# Shaping a nanobody interface against the antitoxin HigA

The target is the HTH-type transcriptional regulator and antitoxin HigA from Cytophagales.

Target sequence: MDNLESENHYKMALKKVRELMKLRPQKGSVEGDEMDMLVTLIEAYESIHVPMQSSDPIAFLKFKMEQENLKQKDLIPYIGDKTKVSKVLNHRQELTVTMIQRLSKGLNIPINFLIPVL

Starting nanobody: EVQLVESGGGLVQPGGSLRLSCAASDYTSSIYLMGWYRQAPGKGREFVAAIMGRITTFYADSVKGRFTISRDNSKNTVYLQMNSLRAEDTAVYYCAAWGAGPNSEWYWGQGTQVTVSS

Backbone model:
Amino acid sequence: MDNLESENHYKMALKKVRELMKLRPQKGSVEGDEMDMLVTLIEAYESIHVPMQSSDPIAFLKFKMEQENLKQKDLIPYIGDKTKVSKVLNHRQELTVTMIQRLSKGLNIPINFLIPVL
Amino acid sequence: EVQLVESGGGLVQPGGSLRLSCAASDYTSSIYLMGWYRQAPGKGREFVAAIMGRITTFYADSVKGRFTISRDNSKNTVYLQMNSLRAEDTAVYYCAAWGAGPNSEWYWGQGTQVTVSS
Repeated sequence: MDNLESENHYKMALKKVRELMKLRPQKGSVEGDEMDMLVTLIEAYESIHVPMQSSDPIAFLKFKMEQENLKQKDLIPYIGDKTKVSKVLNHRQELTVTMIQRLSKGLNIPINFLIPVL
Repeated sequence: EVQLVESGGGLVQPGGSLRLSCAASDYTSSIYLMGWYRQAPGKGREFVAAIMGRITTFYADSVKGRFTISRDNSKNTVYLQMNSLRAEDTAVYYCAAWGAGPNSEWYWGQGTQVTVSS
């Protein structure tokens, strides 16, 4: 409820900041003020909802994909062929150590986010 | 006031790699986002990559998969690892930082030249 609505606002903020980065908002503009607000909202959300460890590495991976506008094909270098990527993203196959290493290096993900919380 | 210093530019052949660094000499809590823009001769500055918060990164489509932005929290330094460089990546690369507050503003470094030529 509140968490879902808050998560939706967070995702919208990420998308909007990505677009604002391309426009390079100017000092004192409406876009600059909007970017300030969105950056603050993103940081606040992450400080509460993005722990140092992840309970669902696949959910985090999907989050990074959306953030960077990546498609399943873009994961092939790290995970394997299209079928294996699909299996991993749908929790039908666990991430291997090799996949975790490649994803961490390739997507700049701290490795602890790709290892399940104990 | 934040002062940004870039380093790591140079001349490299197509397919090569470079790593840019940007150190913030007067870092404050009002900086939420750091990143890179580039400017090729005769063109405006275009967004390359940015990092904010704990996990959030943004990339321009033209560099996705080839460039990786990262940060060293202990040194207030942001890095841009550029792999598989192409002639079209030739530009002056500027470190940029966005501050929050009533006078939102970009802070810019002086730029470092990256030249990709055979």

All structures and effects on binding described here are computed, not measured.

## The helical face from L14 to E43

Round 1 changes the binder's F to L at position 58, in CDR2 (numbering is sequential along each chain). Against the target, this form is predicted to perform better than the starting design, and it becomes the running best. F58 rests on target L14, V17 and R18, whereas the smaller leucine keeps only R18. Binder T56 and M52 now reach target L14 and V17 respectively, although contacts with target E68 disappear. A smaller side chain may let its neighbours settle against the helix.

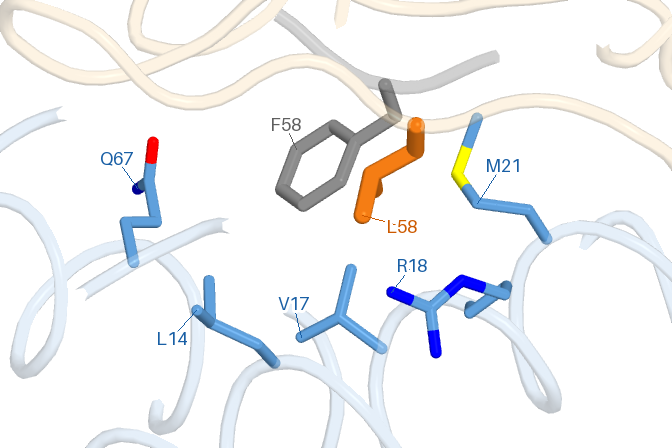
F to L at position 58 beside target L14, V17 and R18, with the old side chain gray, the new one orange and target residues blue. Here and below, any dashes link polar atoms that lie close in one sampled model; some don't hold up in repeat predictions, and the text doesn't count them.

Round 2 changes Y to R at position 32, in CDR1. For binding to the target, this is predicted to be beneficial, and it is carried forward. Tyrosine lies against target V39, T40 and E43. Arginine keeps V39, hydrogen-bonds to T40 and forms a salt bridge with E43. Its long stem and charged tip appear to suit a hydrophobic spot bordered by an acid.

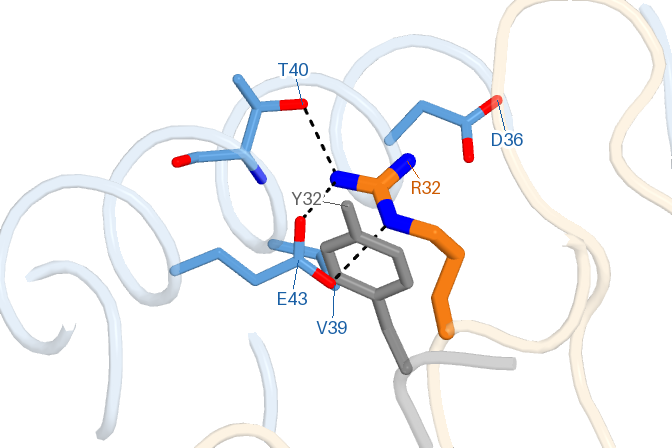
Y to R at position 32, with target D36, V39, T40 and E43.

Round 3 combines M to L at position 52, I to G at position 55, T to I at position 57 and L to F at position 58. This variant is predicted to bind less tightly than the running best and is dropped. Binder L52 only grazes target I42, G55 loses target V50, and position 57 still has no stable partner. F58 gains target L14 and M21, but binder R54 loses its hydrogen bonds. A loosened CDR2 is a plausible cause, though no single change can be blamed.

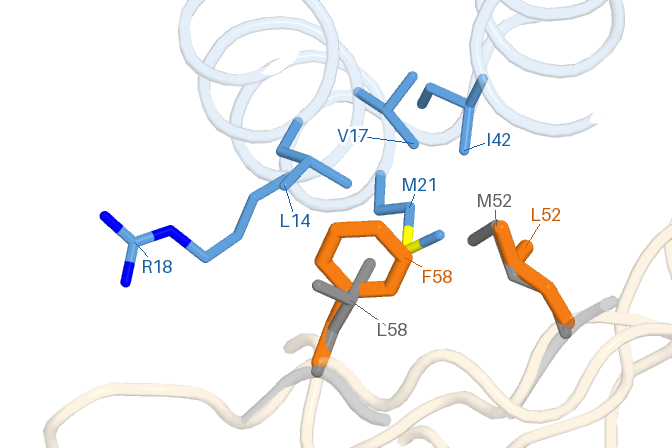
L to F at position 58 and M to L at position 52 near target L14, V17, R18, M21 and I42, with the old binder overlaid on the new pose.

## The acidic stretch around E43 and E46

Round 4 makes R to F at position 32, R to T at position 54, T to V at position 56 and S to R at position 104. The short version: likely much worse binding, so the set is discarded. The old side chains at 32, 56 and 104 make polar bonds to target E43, E46 and D36 respectively, and R54 hydrogen-bonds to target E46 and V50. These bonds vanish and the pose shifts. F32's broader packing and a backbone bond from R104 to target K27 apparently cannot compensate.

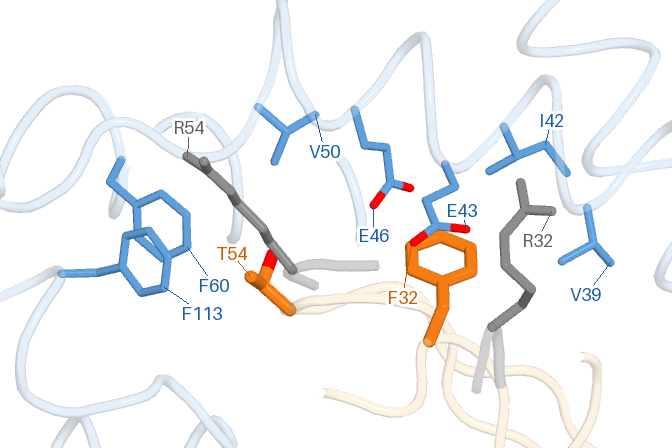
R to F at position 32 and R to T at position 54 near target V39, E43, E46 and V50, with the old binder overlaid on the new pose.

Round 5 changes T to Y at position 56. For this binder, the change is predicted to hinder binding severely, so threonine stays. T56 hydrogen-bonds to target Y10 and E46 and touches L14. Tyrosine lies against target Y10, E46 and F63 without those bonds, and binder W98 loses its bond to target D36. Both side chains carry a hydroxyl, but this site probably needs it close to the backbone.

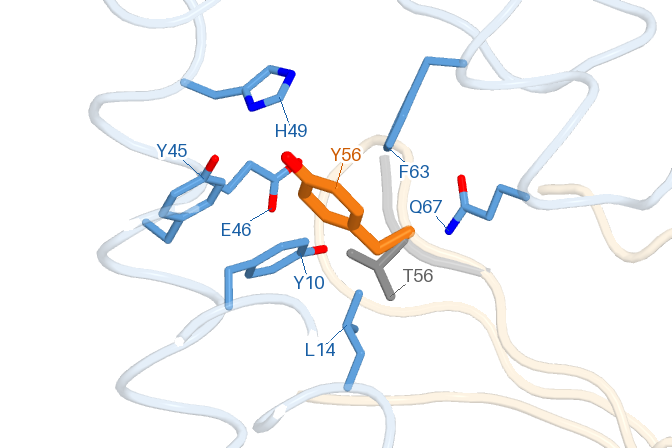
T to Y at position 56 near target Y10, L14, E46 and F63, with the old binder overlaid on the new pose.

Round 6 changes R to W at position 32. The expectation is that this greatly weakens binding, and arginine is retained. Tryptophan covers target V39 and E43 but gives up the T40 hydrogen bond and the E43 salt bridge. Aromatic surface seems a poor substitute for charge here.

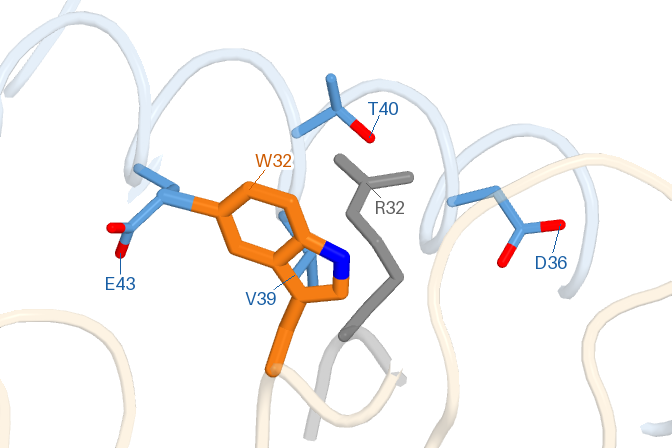
R to W at position 32, with target D36, V39, T40 and E43.

## The edges at K27 and E68

Round 7 changes E to Q at position 105, in CDR3. Against the target, this form is predicted to perform on a par with the running best, which stays as it is. Glutamate touches target K27, while glutamine has no lasting contact. Neither that contact nor the negative charge appears to contribute much.

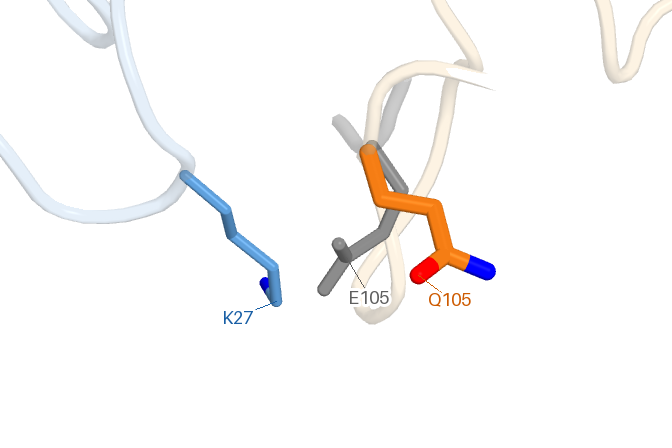
E to Q at position 105, beside target K27.

Round 8 changes Y to H at position 59, in CDR2. For binding, the change is computed to be inconsequential, and it is not adopted. Tyrosine only brushes target R18, whereas histidine rests on target E68, and binder T56 and L58 also gain contacts. Extra contacts in a model need not mean a better design.

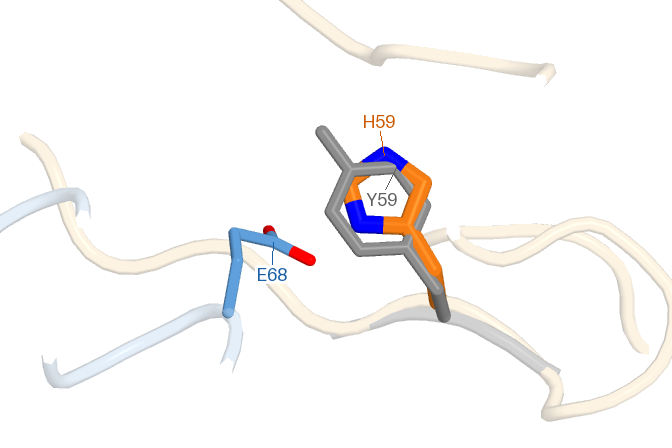
Y to H at position 59 beside target E68, with the old binder overlaid on the new pose.

## From E43 to the V50 loop

Round 9 changes R to G at position 54. This variant is predicted to bind far less tightly than the running best and is set aside. R54 hydrogen-bonds through its backbone to target E46, bonds to the backbone of target V50 and leans on that residue. Glycine keeps none of this. Since even the backbone bond goes, the side chain may help hold the loop in place.

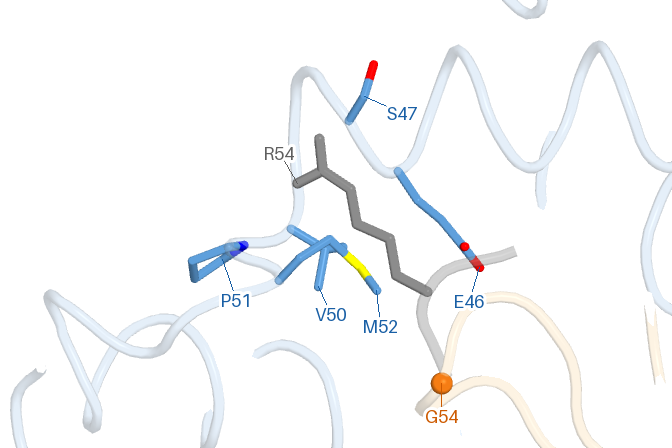
R to G at position 54, with target E46, S47 and V50.

Round 10 combines R to N at position 32, L to M at position 33, G to H at position 53 and R to M at position 54. In short, much worse binding is expected, and none is kept. N32 hydrogen-bonds to target E43 but cannot form a salt bridge. M54 touches target E46 without arginine's hydrogen bonds. M33 adds target M35 to its M21 contact, and H53 hardly reaches target E43. Losing both arginines is a likely cause, though the effects cannot be separated.

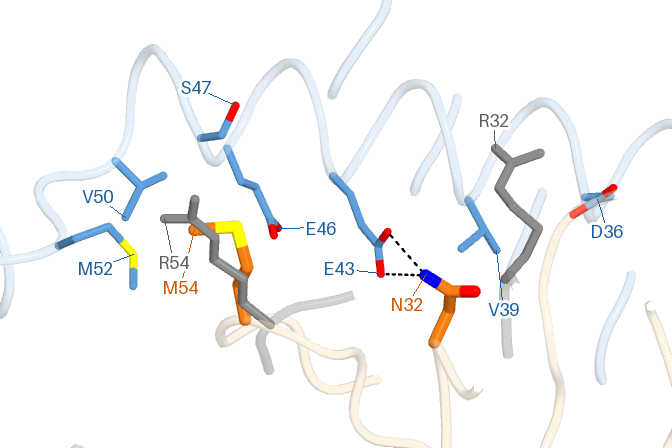
R to M at position 54 and R to N at position 32, with target V39, E43, E46 and V50.

Round 11 changes G to S at position 53. For this binder, the change hinders predicted binding, so glycine remains. Glycine scarcely meets target E46. Serine hydrogen-bonds to it, but the backbone bond from binder R54 to the same glutamate disappears. The new bond may displace a more useful one.

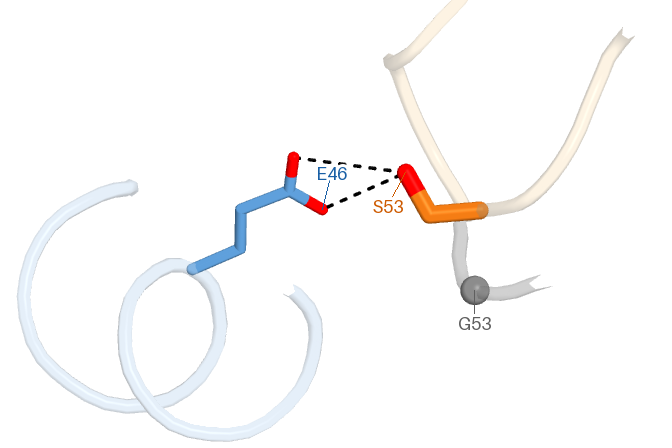
G to S at position 53, beside target E46.

Round 12 changes R to K at position 32. The prediction is that binding is essentially unchanged, and the running best keeps arginine. Lysine preserves the contact with target V39 and the salt bridge to E43, but not the bond to T40. This suggests that a positive charge on a long stem is the important feature.

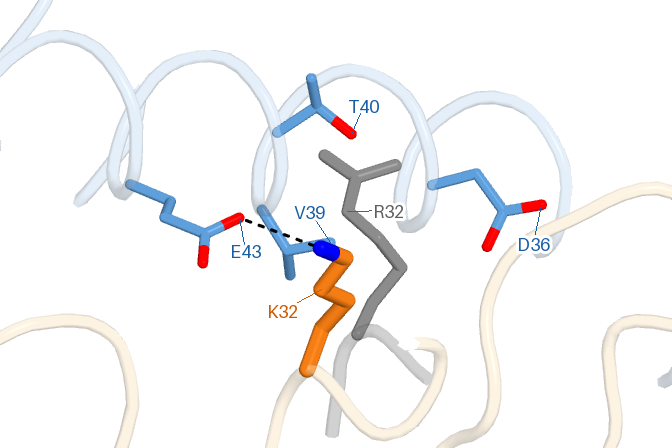
R to K at position 32, with target D36, V39, T40 and E43.

## The hydrophobic patches around M21 and F60

Round 13 makes L to I at position 33, I to V at position 55, E to Q at position 105 and W to F at position 106. Against the target, this form is predicted to perform better than the running best, and it takes over with all four changes.

Binder I33 extends from target M21 to M35 and V39. Where I55 touches only target V50, V55 nestles among E46, V50, F60 and F63, with backbone hydrogen bonds to target E46 and K64. F106 keeps target M21, trading M35 and a hydrogen bond to P25 for packing against R24 and P25. Position 105 still touches target K27, and binder R32 gains a bond to the backbone of target D36. A closer fit of the hydrophobic side chains is a reasonable reading, but the credit belongs to the set.

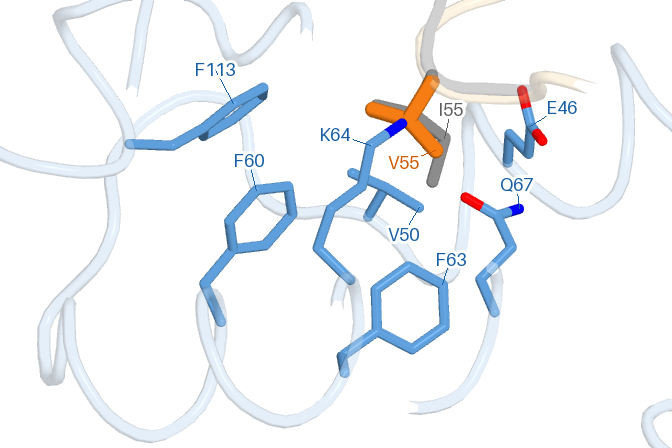
I to V at position 55 among target E46, V50, F60, F63 and K64, with the old binder overlaid on the new pose.

Round 14 changes V to G at position 55. For binding to the target, this is predicted to be harmful, and valine stays. Glycine loses valine's packing and its backbone bonds to target E46 and K64, and the pose shifts. A hydrophobic side chain probably both fills the patch and steadies the loop.

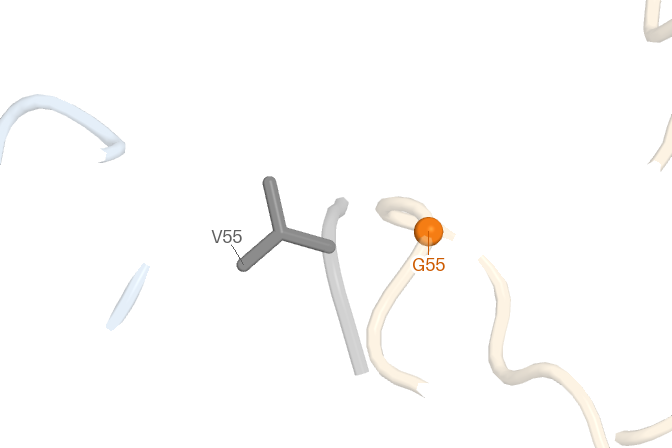
V to G at position 55, with the old binder overlaid on the new pose and no target residue near enough to draw.

Round 15 combines R to T at position 54, V to H at position 55, Y to E at position 59 and F to R at position 106. This variant is modelled as binding far less tightly than the running best and is dropped. In a shifted pose, T54 has no stable contact, H55 keeps only target V50, and E59 loses target E68 and the bond to R18. R106 hydrogen-bonds to the backbone of target P25 but gives up the ring's packing. Several anchors go together, so their shares are unknown.

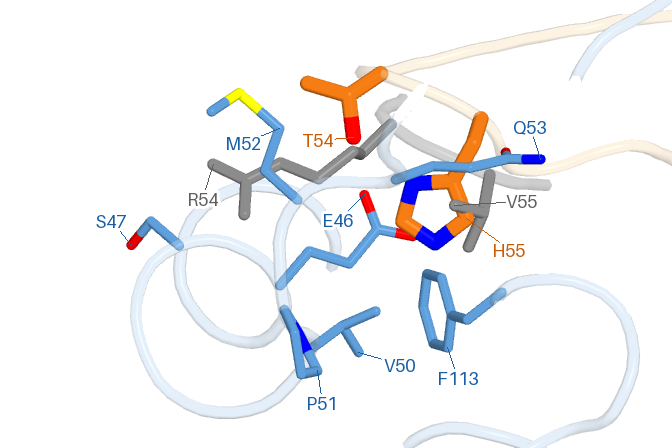
V to H at position 55 and R to T at position 54, with target E46, S47, V50 and F113.

## Charged sites at E68, E43 and K27

Round 16 changes T to E at position 57. The short version: likely no change in binding, and threonine is kept. T57 hydrogen-bonds to target E68, whereas glutamate finds no steady partner. That bond seems dispensable.

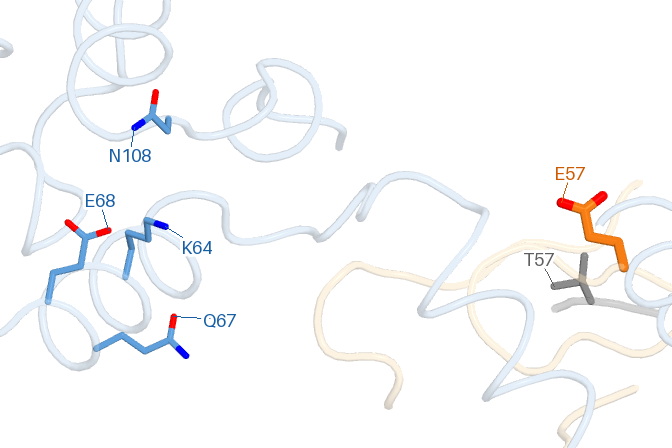
T to E at position 57, with target K64, Q67, E68 and N108.

Round 17 tries R to W at position 32 in the current running best. For this binder, the change is predicted to hinder binding severely, and it is rejected. R32 now forms salt bridges with target D36 and E43 and a hydrogen bond to T40, while tryptophan keeps only the V39 contact. Agreement with round 6 supports a preference for positive charge in both backgrounds.

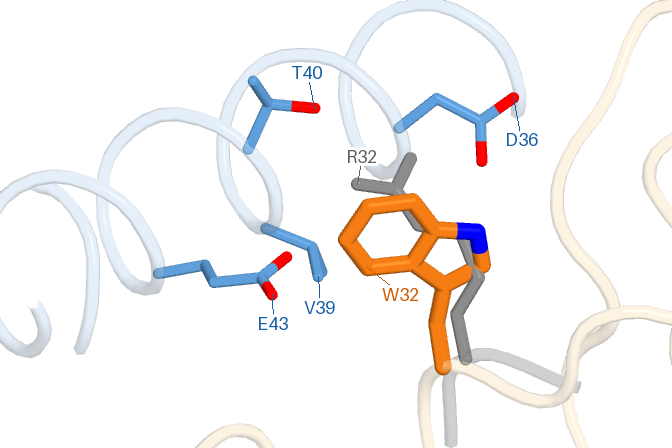
R to W at position 32, with target D36, V39, T40 and E43.

Round 18 changes Q to W at position 105. The expectation is that this weakens binding, so glutamine stays. Both side chains touch target K27. In the framework, binder R45 gains a contact with target R24 and binder S70 loses one with target N108. These contacts do not clearly explain the result.

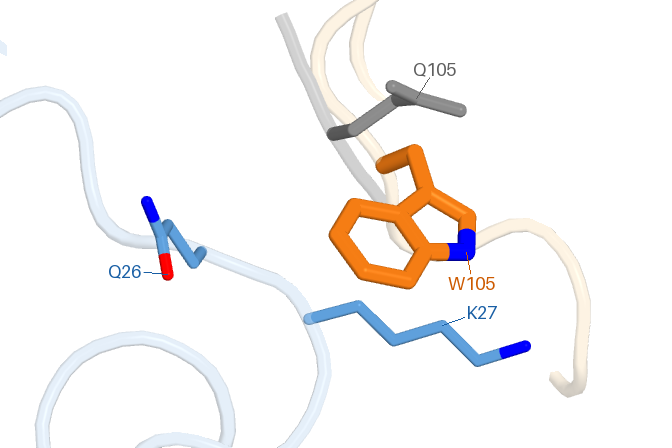
Q to W at position 105, beside target Q26 and K27.

Round 19 changes T to L at position 57. Against the target, this form is predicted to perform on a par with the running best, which is retained. Leucine exchanges the hydrogen bond to target E68 for packing against target P110 and F113. With polar, acidic and hydrophobic residues faring alike, this position appears tolerant.

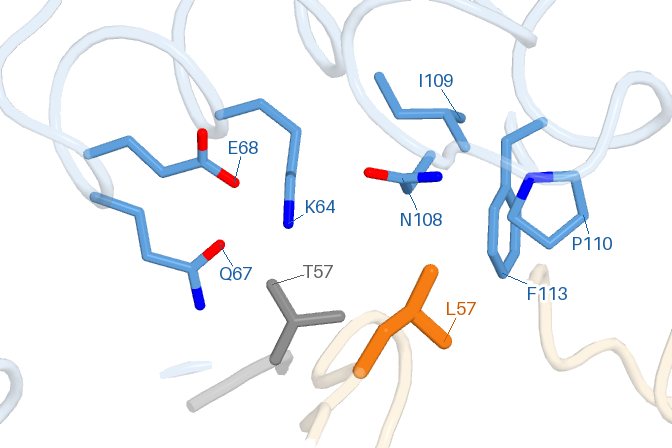
T to L at position 57, with target E68, P110 and F113.

## The interface as a whole

The best design overall comes from round 13 and is predicted to bind far better than the start. It carries Y to R at position 32, L to I at position 33, I to V at position 55, F to L at position 58, E to Q at position 105 and W to F at position 106.

Final nanobody: EVQLVESGGGLVQPGGSLRLSCAASDYTSSIRIMGWYRQAPGKGREFVAAIMGRVTTLYADSVKGRFTISRDNSKNTVYLQMNSLRAEDTAVYYCAAWGAGPNSQFYWGQGTQVTVSS

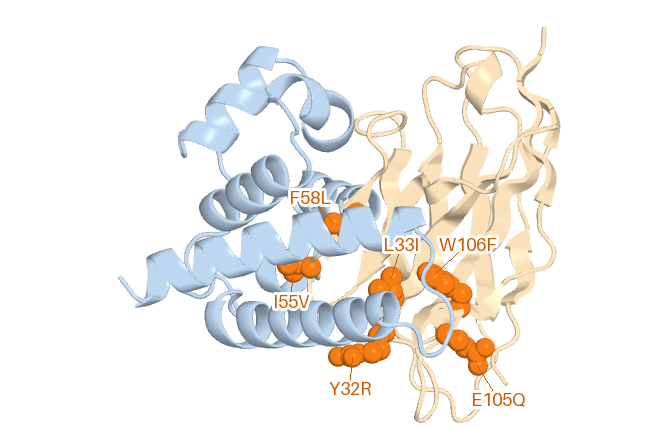
The final complex, with the target pale blue, the binder pale orange and side chains that differ from the start as orange spheres.

The predictions favor a long, positive side chain at binder position 32, arginine or lysine, lying across target V39 and pairing with E43. In CDR2 they favor glycine at 53, arginine at 54 and threonine at 56, which preserve the hydrogen bonds around target E46. They also favor a hydrophobic residue such as valine at 55, facing target V50, F60 and F63, and leucine over phenylalanine at 58. Binder I33 and F106 cover the area around target M21, although their support comes only from a combined change.

Binder positions 57 and 59 tolerate the single changes tried, and 105 accepts glutamate or glutamine. The predictions argue against tryptophan at 32 or 105, serine at 53, glycine at 54 or 55, and tyrosine at 56. Above all, they favor keeping the polar bonds to target E43 and E46 over trading them for more packing.